# Reshaping a minibinder against the nucleoside-triphosphatase THEP1

A methionine stood out on a strand at this site on THEP1, a nucleoside-triphosphatase from Picrophilus torridus, offering a greasy surface close to a run of lysines. A helical minibinder of 70 residues lay across that patch and the neighbouring helix. All structures and outcomes here were predicted by computation, and none was measured.

Target sequence: MVKVGITGPVGSIKAEALAKIMEMLANEGKIIEGFLVSEKVEHNKLISYSVMDILSKKKAEFARQDIVSRVKIDKLGVDTRLLEDIVIPSLERAKSEADVIIIDELGKIENTTKNIKNIIEDVLKLDKTIIVTLHKKSRNPVLQEFRSLESVRVFDITPINKNILPFKILKVINGEEESI

Starting binder: RREERERRERRLALFARGLEELEEEERQGPKSHHHIYYSVFIAFMRKQLAKLPPGHPLRQAFEAFERRRQ

Backbone model:
């Protein structure tokens, strides 16, 4: 089973590409599970992070300025219990039931707790179709290990290729990539 | 066998919750952190619920939801 990494600039371009790929897979009747992280930005300032379980649509705003925590992402305090309560069930269900597993995004959350790191590592080793969005400049060891996996293909989404690359990625996922 | 029925029942419950969330998101407009994925959830529900019998209440509810959107 192919594993796909998607890198790209911070902002909406990578998420728009992921959404397009997910929509095409959904139209093919695939069961898509996992989680999606999004950011809220106001006046060019990061306000919060939220996470959503794709299938259940359960969601939580898990990182904010006013959260008091030893764990921080981009200077925001992280409520690790809220984060675990979405990420862990979403991935445990995905391991047995999903056609495609989405991990959006590696590079920030995987080291917030041992439980989250462990389940992400376990999922990345499965013989399943997995799509991971990656922070472009991350030196994260989990990212490096992912890139070293034999079945991994990594694609860099840009403003120039954003309308074409999702279709190419879908073909790779479906085993339709032409060698010519 | 029993585990497969339980998975199916849980999945249908999630689809029903998903439809409620889509209806709420339609009423509120694009205020969600995850609104970029709204069309994904519509496509997903359309495809999965079409697998149910035409008379199934959840399939009928989704088809009514789609008609109201258009």

That methionine, target M52, was touched by H34 in the binder's loop and F41 in its second helix. The same helix ran along target A19, M22 and A26, while the binder's first helix lay over target L55 and reached E97. Each variant was made from the best design so far.

## 1. R17E+H34F+I36P

Binder R17, in the first helix, grazed target S56, and I36, in the second, rested on target A15 and E16. Loop residue H34 lay on the target's strands, hydrogen bonding to S38 and the L36 backbone.

Predicted binding was about the same, and the start was kept. F34 traded the hydrogen bonds for packing that extended to target V37, E17 paired with target K58, and P36 only brushed target A19. Gains and losses may have cancelled.

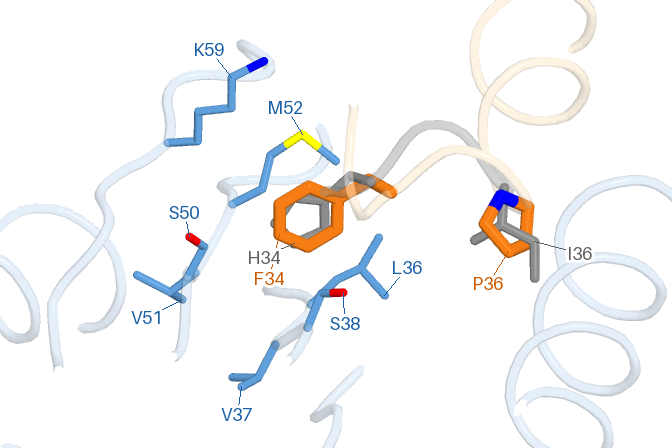
H34F+I36P, with old side chains gray, new ones orange, and target residues including L36, S38 and M52 blue. These views use one predicted model apiece and draw its polar contacts as dashes; the text counts only contacts that most of the models share.

## 2. I36P+Q60R

Binder I36 sat against target A15 and E16, while Q60, in the third helix, had no lasting partner.

This was neither a better nor a poorer predicted binder. Proline barely reached the target, R60 stayed clear, and binder R11 lost its salt bridge to target E97. The isoleucine's packing seemed dispensable.

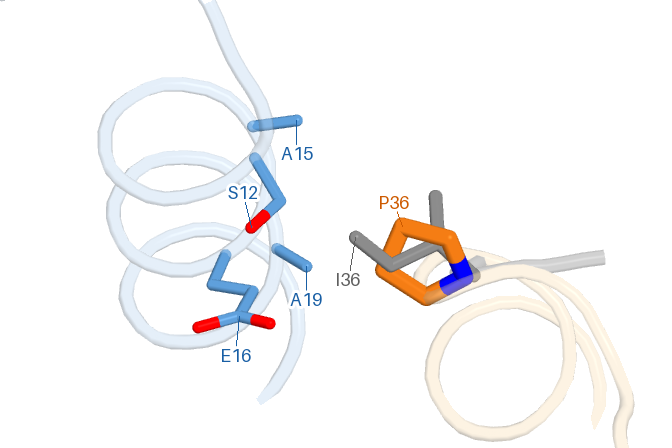
I36P beside target S12, A15, E16 and A19.

## 3. H33Q+K47H

In the binder's loop, H33 touched target K40 and hydrogen bonded to S50. In its second helix, K47 lay against target N27 and G29, bonding to the N27 backbone.

The prediction hardly moved. Both replacements kept those hydrogen bonds, which probably made them fair substitutes.

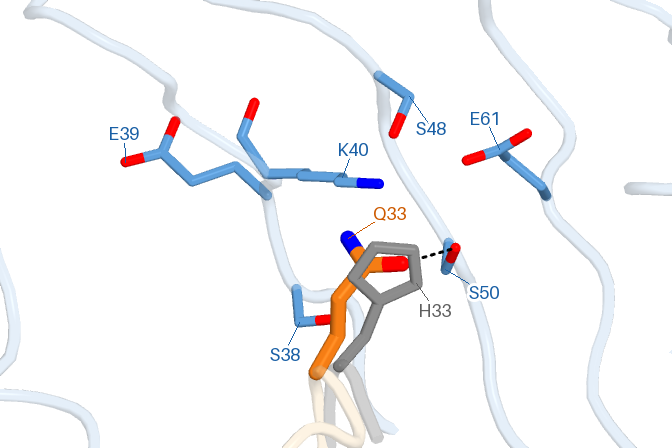
H33Q near target S38, K40 and S50.

## 4. L14R+F41D+F44Y+K47A

Binder L14 touched target L55, S56 and R93. In the second helix, F41 covered target M52, I54 and K57, F44 covered target A26, I31 and L55, and K47 bonded to target N27.

The result was a poorer predicted binder. R14 formed salt bridges with target E33 and E97 but approached the positive R93. D41 paired with target K57, Y44 bonded to the target's I32 backbone, and A47 lost the lysine's bond. Placing charges on partly greasy surfaces may have cost more than the new pairs returned, though no change was isolated.

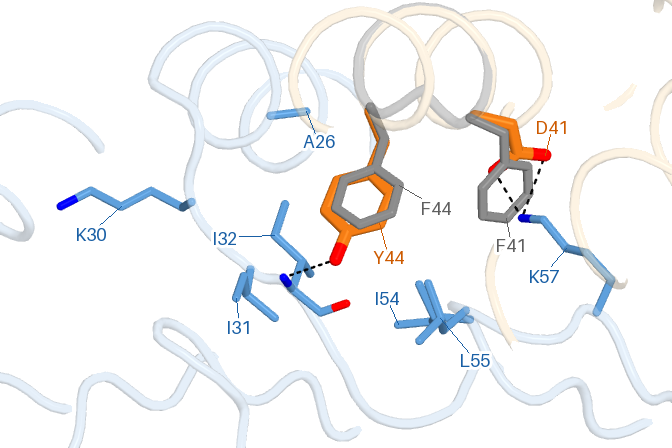
F44Y+F41D with target A26, I31, I32, L55 and K57.

## 5. R17A+V40A

Binder R17 only skimmed target S56, whereas V40, in the second helix, pressed against target A19, M22 and E23.

The pair made a slightly better predicted binder and was carried forward. A40 still met target M22 and E23, and binder F41 exchanged target I54 for L36. A smaller side chain may have let the helices settle together, or removing an arginine near the target's lysines may have helped.

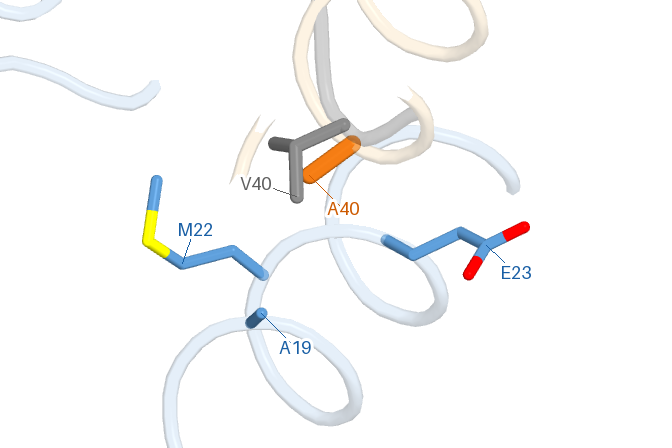
V40A facing target A19, M22 and E23.

## 6. Y38I+S39G+K47V

Along the binder's second helix, Y38 had no steady partner, S39 grazed target E23, and K47 bonded to the target's N27 backbone.

This variant was level with the best design so far in predicted binding. I38 and G39 remained peripheral, and V47 gave up the hydrogen bond, suggesting that the bond mattered little.

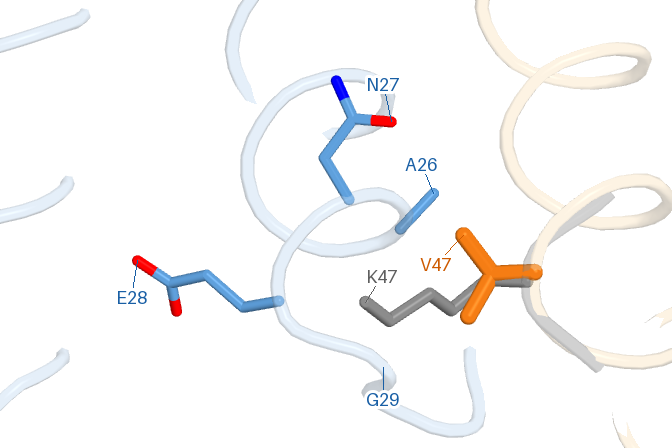
K47V beside target A26, N27, E28 and G29.

## 7. H33A+H34F+I36P

Binder H33 now only brushed target S38 and E39. H34 still bonded to the target's strands, and I36 leaned on target A15 and E16.

A better predicted binder emerged, and all three changes were kept. The A33 backbone bonded to target S38, while F34 spread over target L36, V51, M52 and their neighbours. P36 made little contact, but binder Y37 gained target A15 and binder E25 paired with target K59.

H34F+I36P had brought no gain in variant 1. Alanine at 33 may have helped the loop seat its ring on the hydrophobic patch, although positions 17 and 40 also differed between those designs.

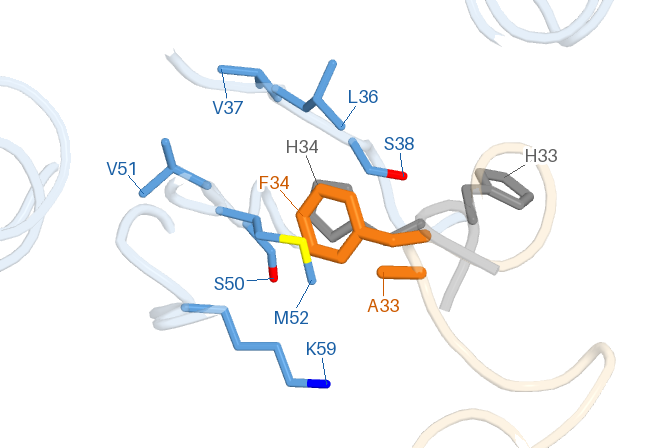
H34F+H33A with target L36, S38, V51, M52 and K59.

## 8. E26A+F41S+K47V

Binder E26, in the first helix, made no steady contact. F41 lay on target L36, M52 and K57, and K47 retained its bond to target N27.

Together the changes gave a better predicted binder, which became the best design so far. S41 hydrogen bonded to target K57, binder F34 reached target V37, and binder E21 formed a salt bridge with target K59. The binder's A26 stayed clear and its V47 made only glancing contact. A small polar residue at 41 plausibly suited the lysine and left room for the loop, but the credit belonged to the set.

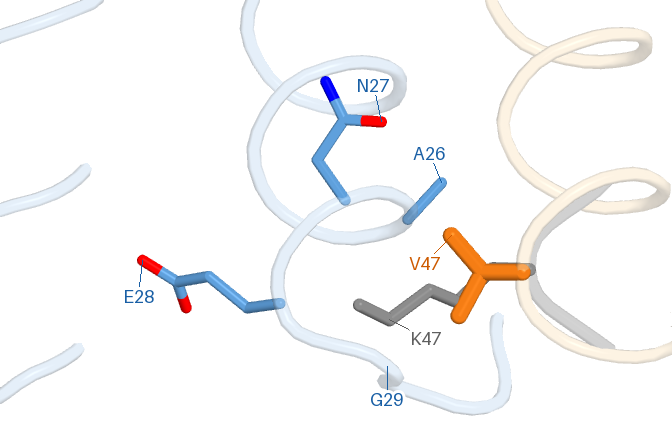
K47V with the target stretch from A26 to G29.

## 9. R11F+F15I+F34I+A43N

Binder R11 touched target I31 and paired with E97, and F15 rested on target L55. F34 covered the target's strands, while A43 skimmed target E23, A26 and N27.

This was a poorer predicted binder. I34 had no steady contact, the neighbouring backbone bond to target S38 vanished, and I15 scarcely reached target L55. F11 exchanged the salt bridge for packing on target L55, and N43 bonded to target E23 and N27. Losing the broad ring at 34 was the likeliest cause, though it did not change alone.

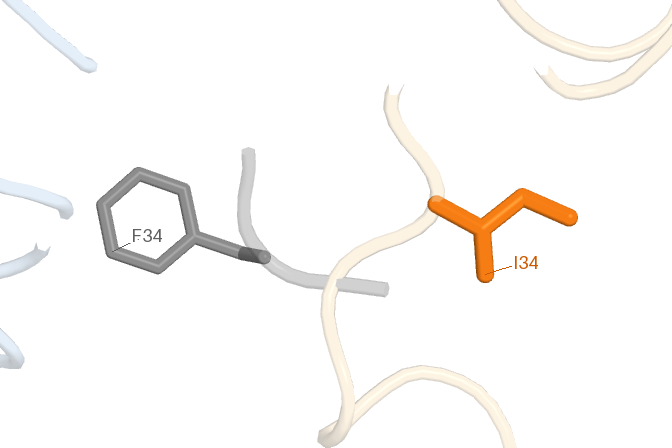
F34I, with the old binder laid onto the new pose and no target residue close enough to draw.

## 10. F15Y+A17E+H35A

Binder F15 lay on target L55, A17 grazed target S56, and H35 had no stable partner.

The outcome was a comparable predicted binder, and it was not kept. Y15 preserved the packing, presumably because either ring could cover the leucine. E17 and A35 added no contacts, and binder E25 lost target K59.

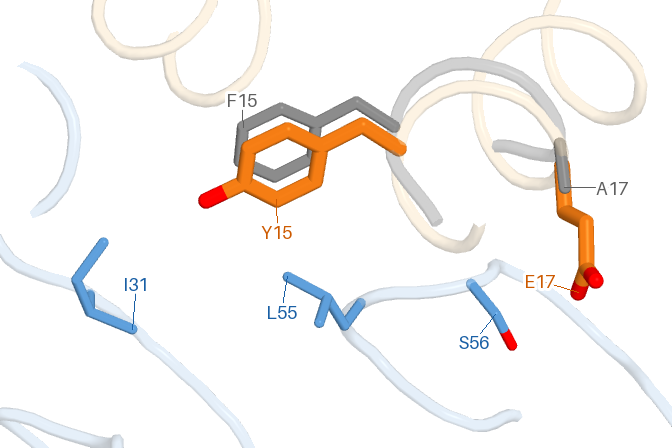
F15Y+A17E near target I31, L55 and S56.

## 11. A17E+E25M

In the binder's first helix, A17 was barely in reach of target S56, and E25 formed a salt bridge with target K59.

Predicted binding stayed about level. E17 remained marginal and M25 found no steady partner, so that salt bridge appeared expendable.

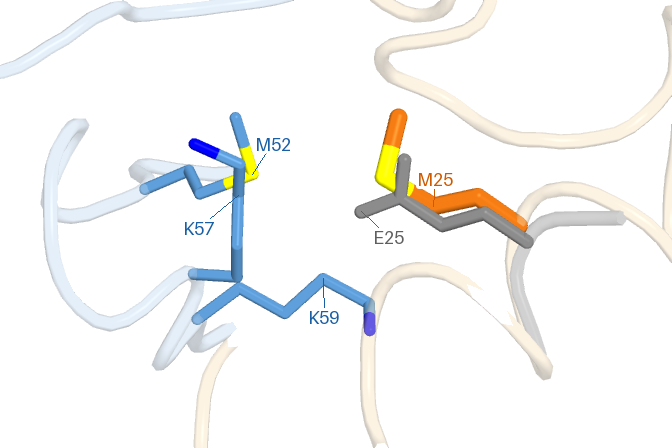
E25M with target M52, K57 and K59.

## 12. A17E+S39D

Binder A17 and S39 sat at the rim, brushing target S56 and E23 respectively.

Again the prediction was essentially unchanged. Both acids stayed at the edge, where water could probably soften any repulsion between D39 and target E23.

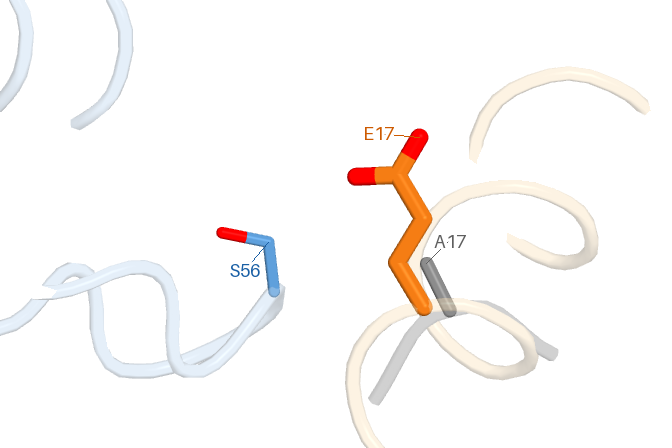
A17E next to target S56.

## 13. A33L+Y37I

Binder A33 bonded through its backbone to target S38. Y37, in the second helix, nestled among target A15, L18, A19, M22 and L36.

The changes produced a poorer predicted binder. L33 kept the bond and added packing on target S38 and K40. I37 picked up target M52 but lost A15 and L18, and binder F34 slipped off target V37. The short, branched isoleucine may have filled the tyrosine's space badly, or leucine may have disturbed the loop.

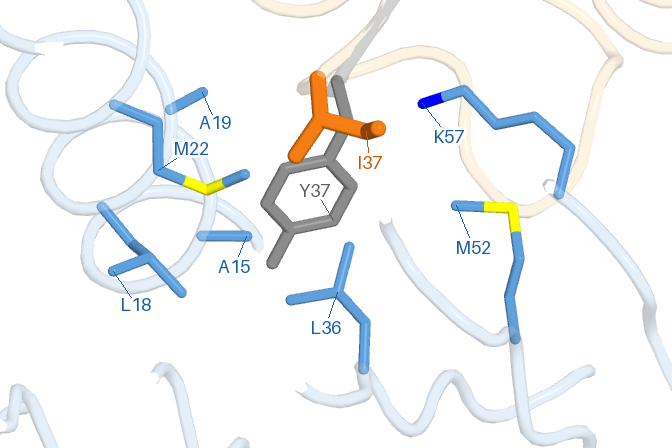
Y37I among target A15, L18, M22, L36 and M52.

## 14. A17F+E25Q+Y37M+V47E

Binder A17 skimmed target S56, E25 paired with target K59, Y37 spanned the target's helix and L36, and V47 brushed target A26, N27 and G29.

This variant was a far poorer predicted binder. Yet M37 touched the same residues as tyrosine, and F17 and E47 added packing. Q25 lost the salt bridge, and hydrogen bonds disappeared from binder S41 to target K57 and from binder Q48 to the target's G29 backbone. Those losses and the missing ring may have contributed, but the contacts did not explain so large a drop.

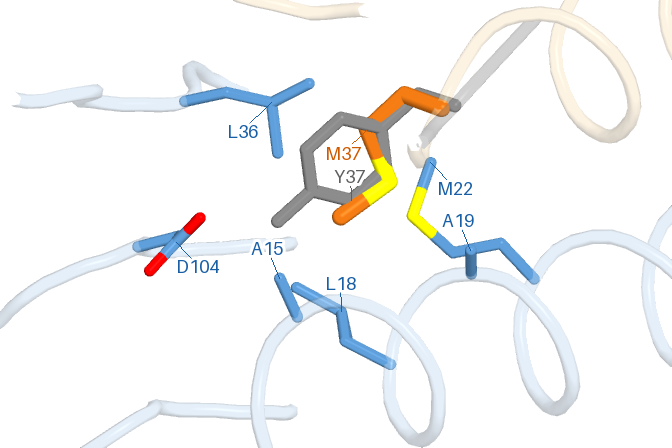
Y37M among target A15, L18, A19, M22 and L36.

## 15. E21D+A33D+S41D

Binder E21 lay on target K57 and paired with K59. A33 hydrogen bonded to target S38, and S41 to target K57.

The aspartates made a poorer predicted binder, even though D21, D33 and D41 formed salt bridges with target K59, K40 and K57 respectively. The binder's first helix lost its contacts with target R93 and E97. Stripping water from the carboxylates may have been costly. Aspartate at 41 had also featured in variant 4, likewise among other changes.

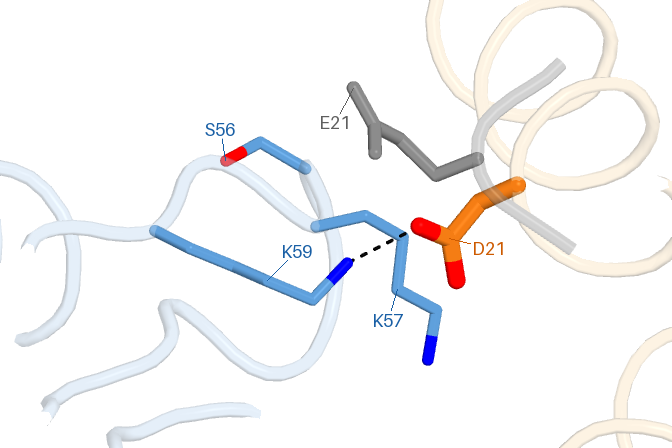
E21D beside target S56, K57 and K59.

## 16. F15Y+A17E+E25M+S39D

Binder F15 rested on target L55 and E25 paired with target K59, while A17 and S39 grazed target S56 and E23.

The combination was a slightly better predicted binder and was kept. Y15 stayed on target L55, M25 lost the salt bridge, and both acids remained peripheral. Each change had appeared in a variant that made no difference, and the contacts offered no clear reason for this small gain.

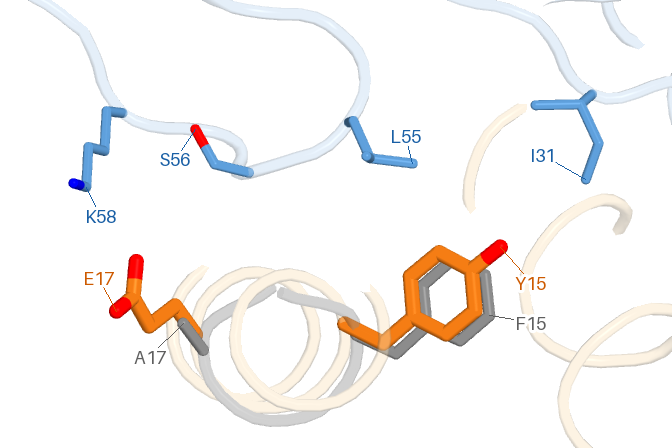
F15Y+A17E with target I31, L55, S56 and K58.

## What the predictions favor at this site

Variant 16 was the best overall and a far better predicted binder than the start, from which it differed by F15Y+R17E+E25M+E26A+H33A+H34F+I36P+S39D+V40A+F41S+K47V.

Final binder: RREERERRERRLALYAEGLEELEEMARQGPKSAFHPYYDASIAFMRVQLAKLPPGHPLRQAFEAFERRRQ

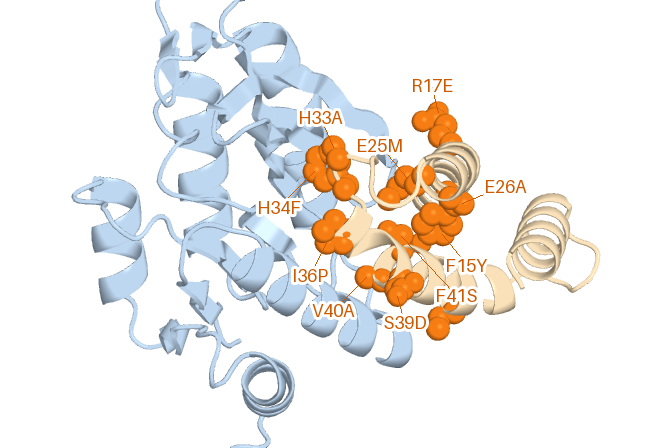
The final complex, with the target pale blue, the binder pale orange, and side chains that differ from the start as orange spheres.

The predictions favored an aromatic core on the binder: F34 on the strands around target M52, Y37 between the target's helix and L36, and F44 on target A26, I31 and L55. Around it they favored small residues, with alanine at 33 and 40 and serine at 41, although these preferences all came from grouped changes. Binder L14 and an aromatic ring at 15 covered target L55. Polar links held the edges, from binder R11, E21 and Q48 to target E97, K59 and the G29 backbone respectively.

Binder positions 17, 25, 39 and 47 accepted several kinds of side chain. The predictions argued against replacing the rings at 34 and 37 with aliphatic side chains, and against adding charges at 14, 33 or 41, where new salt bridges came with poorer predicted binding.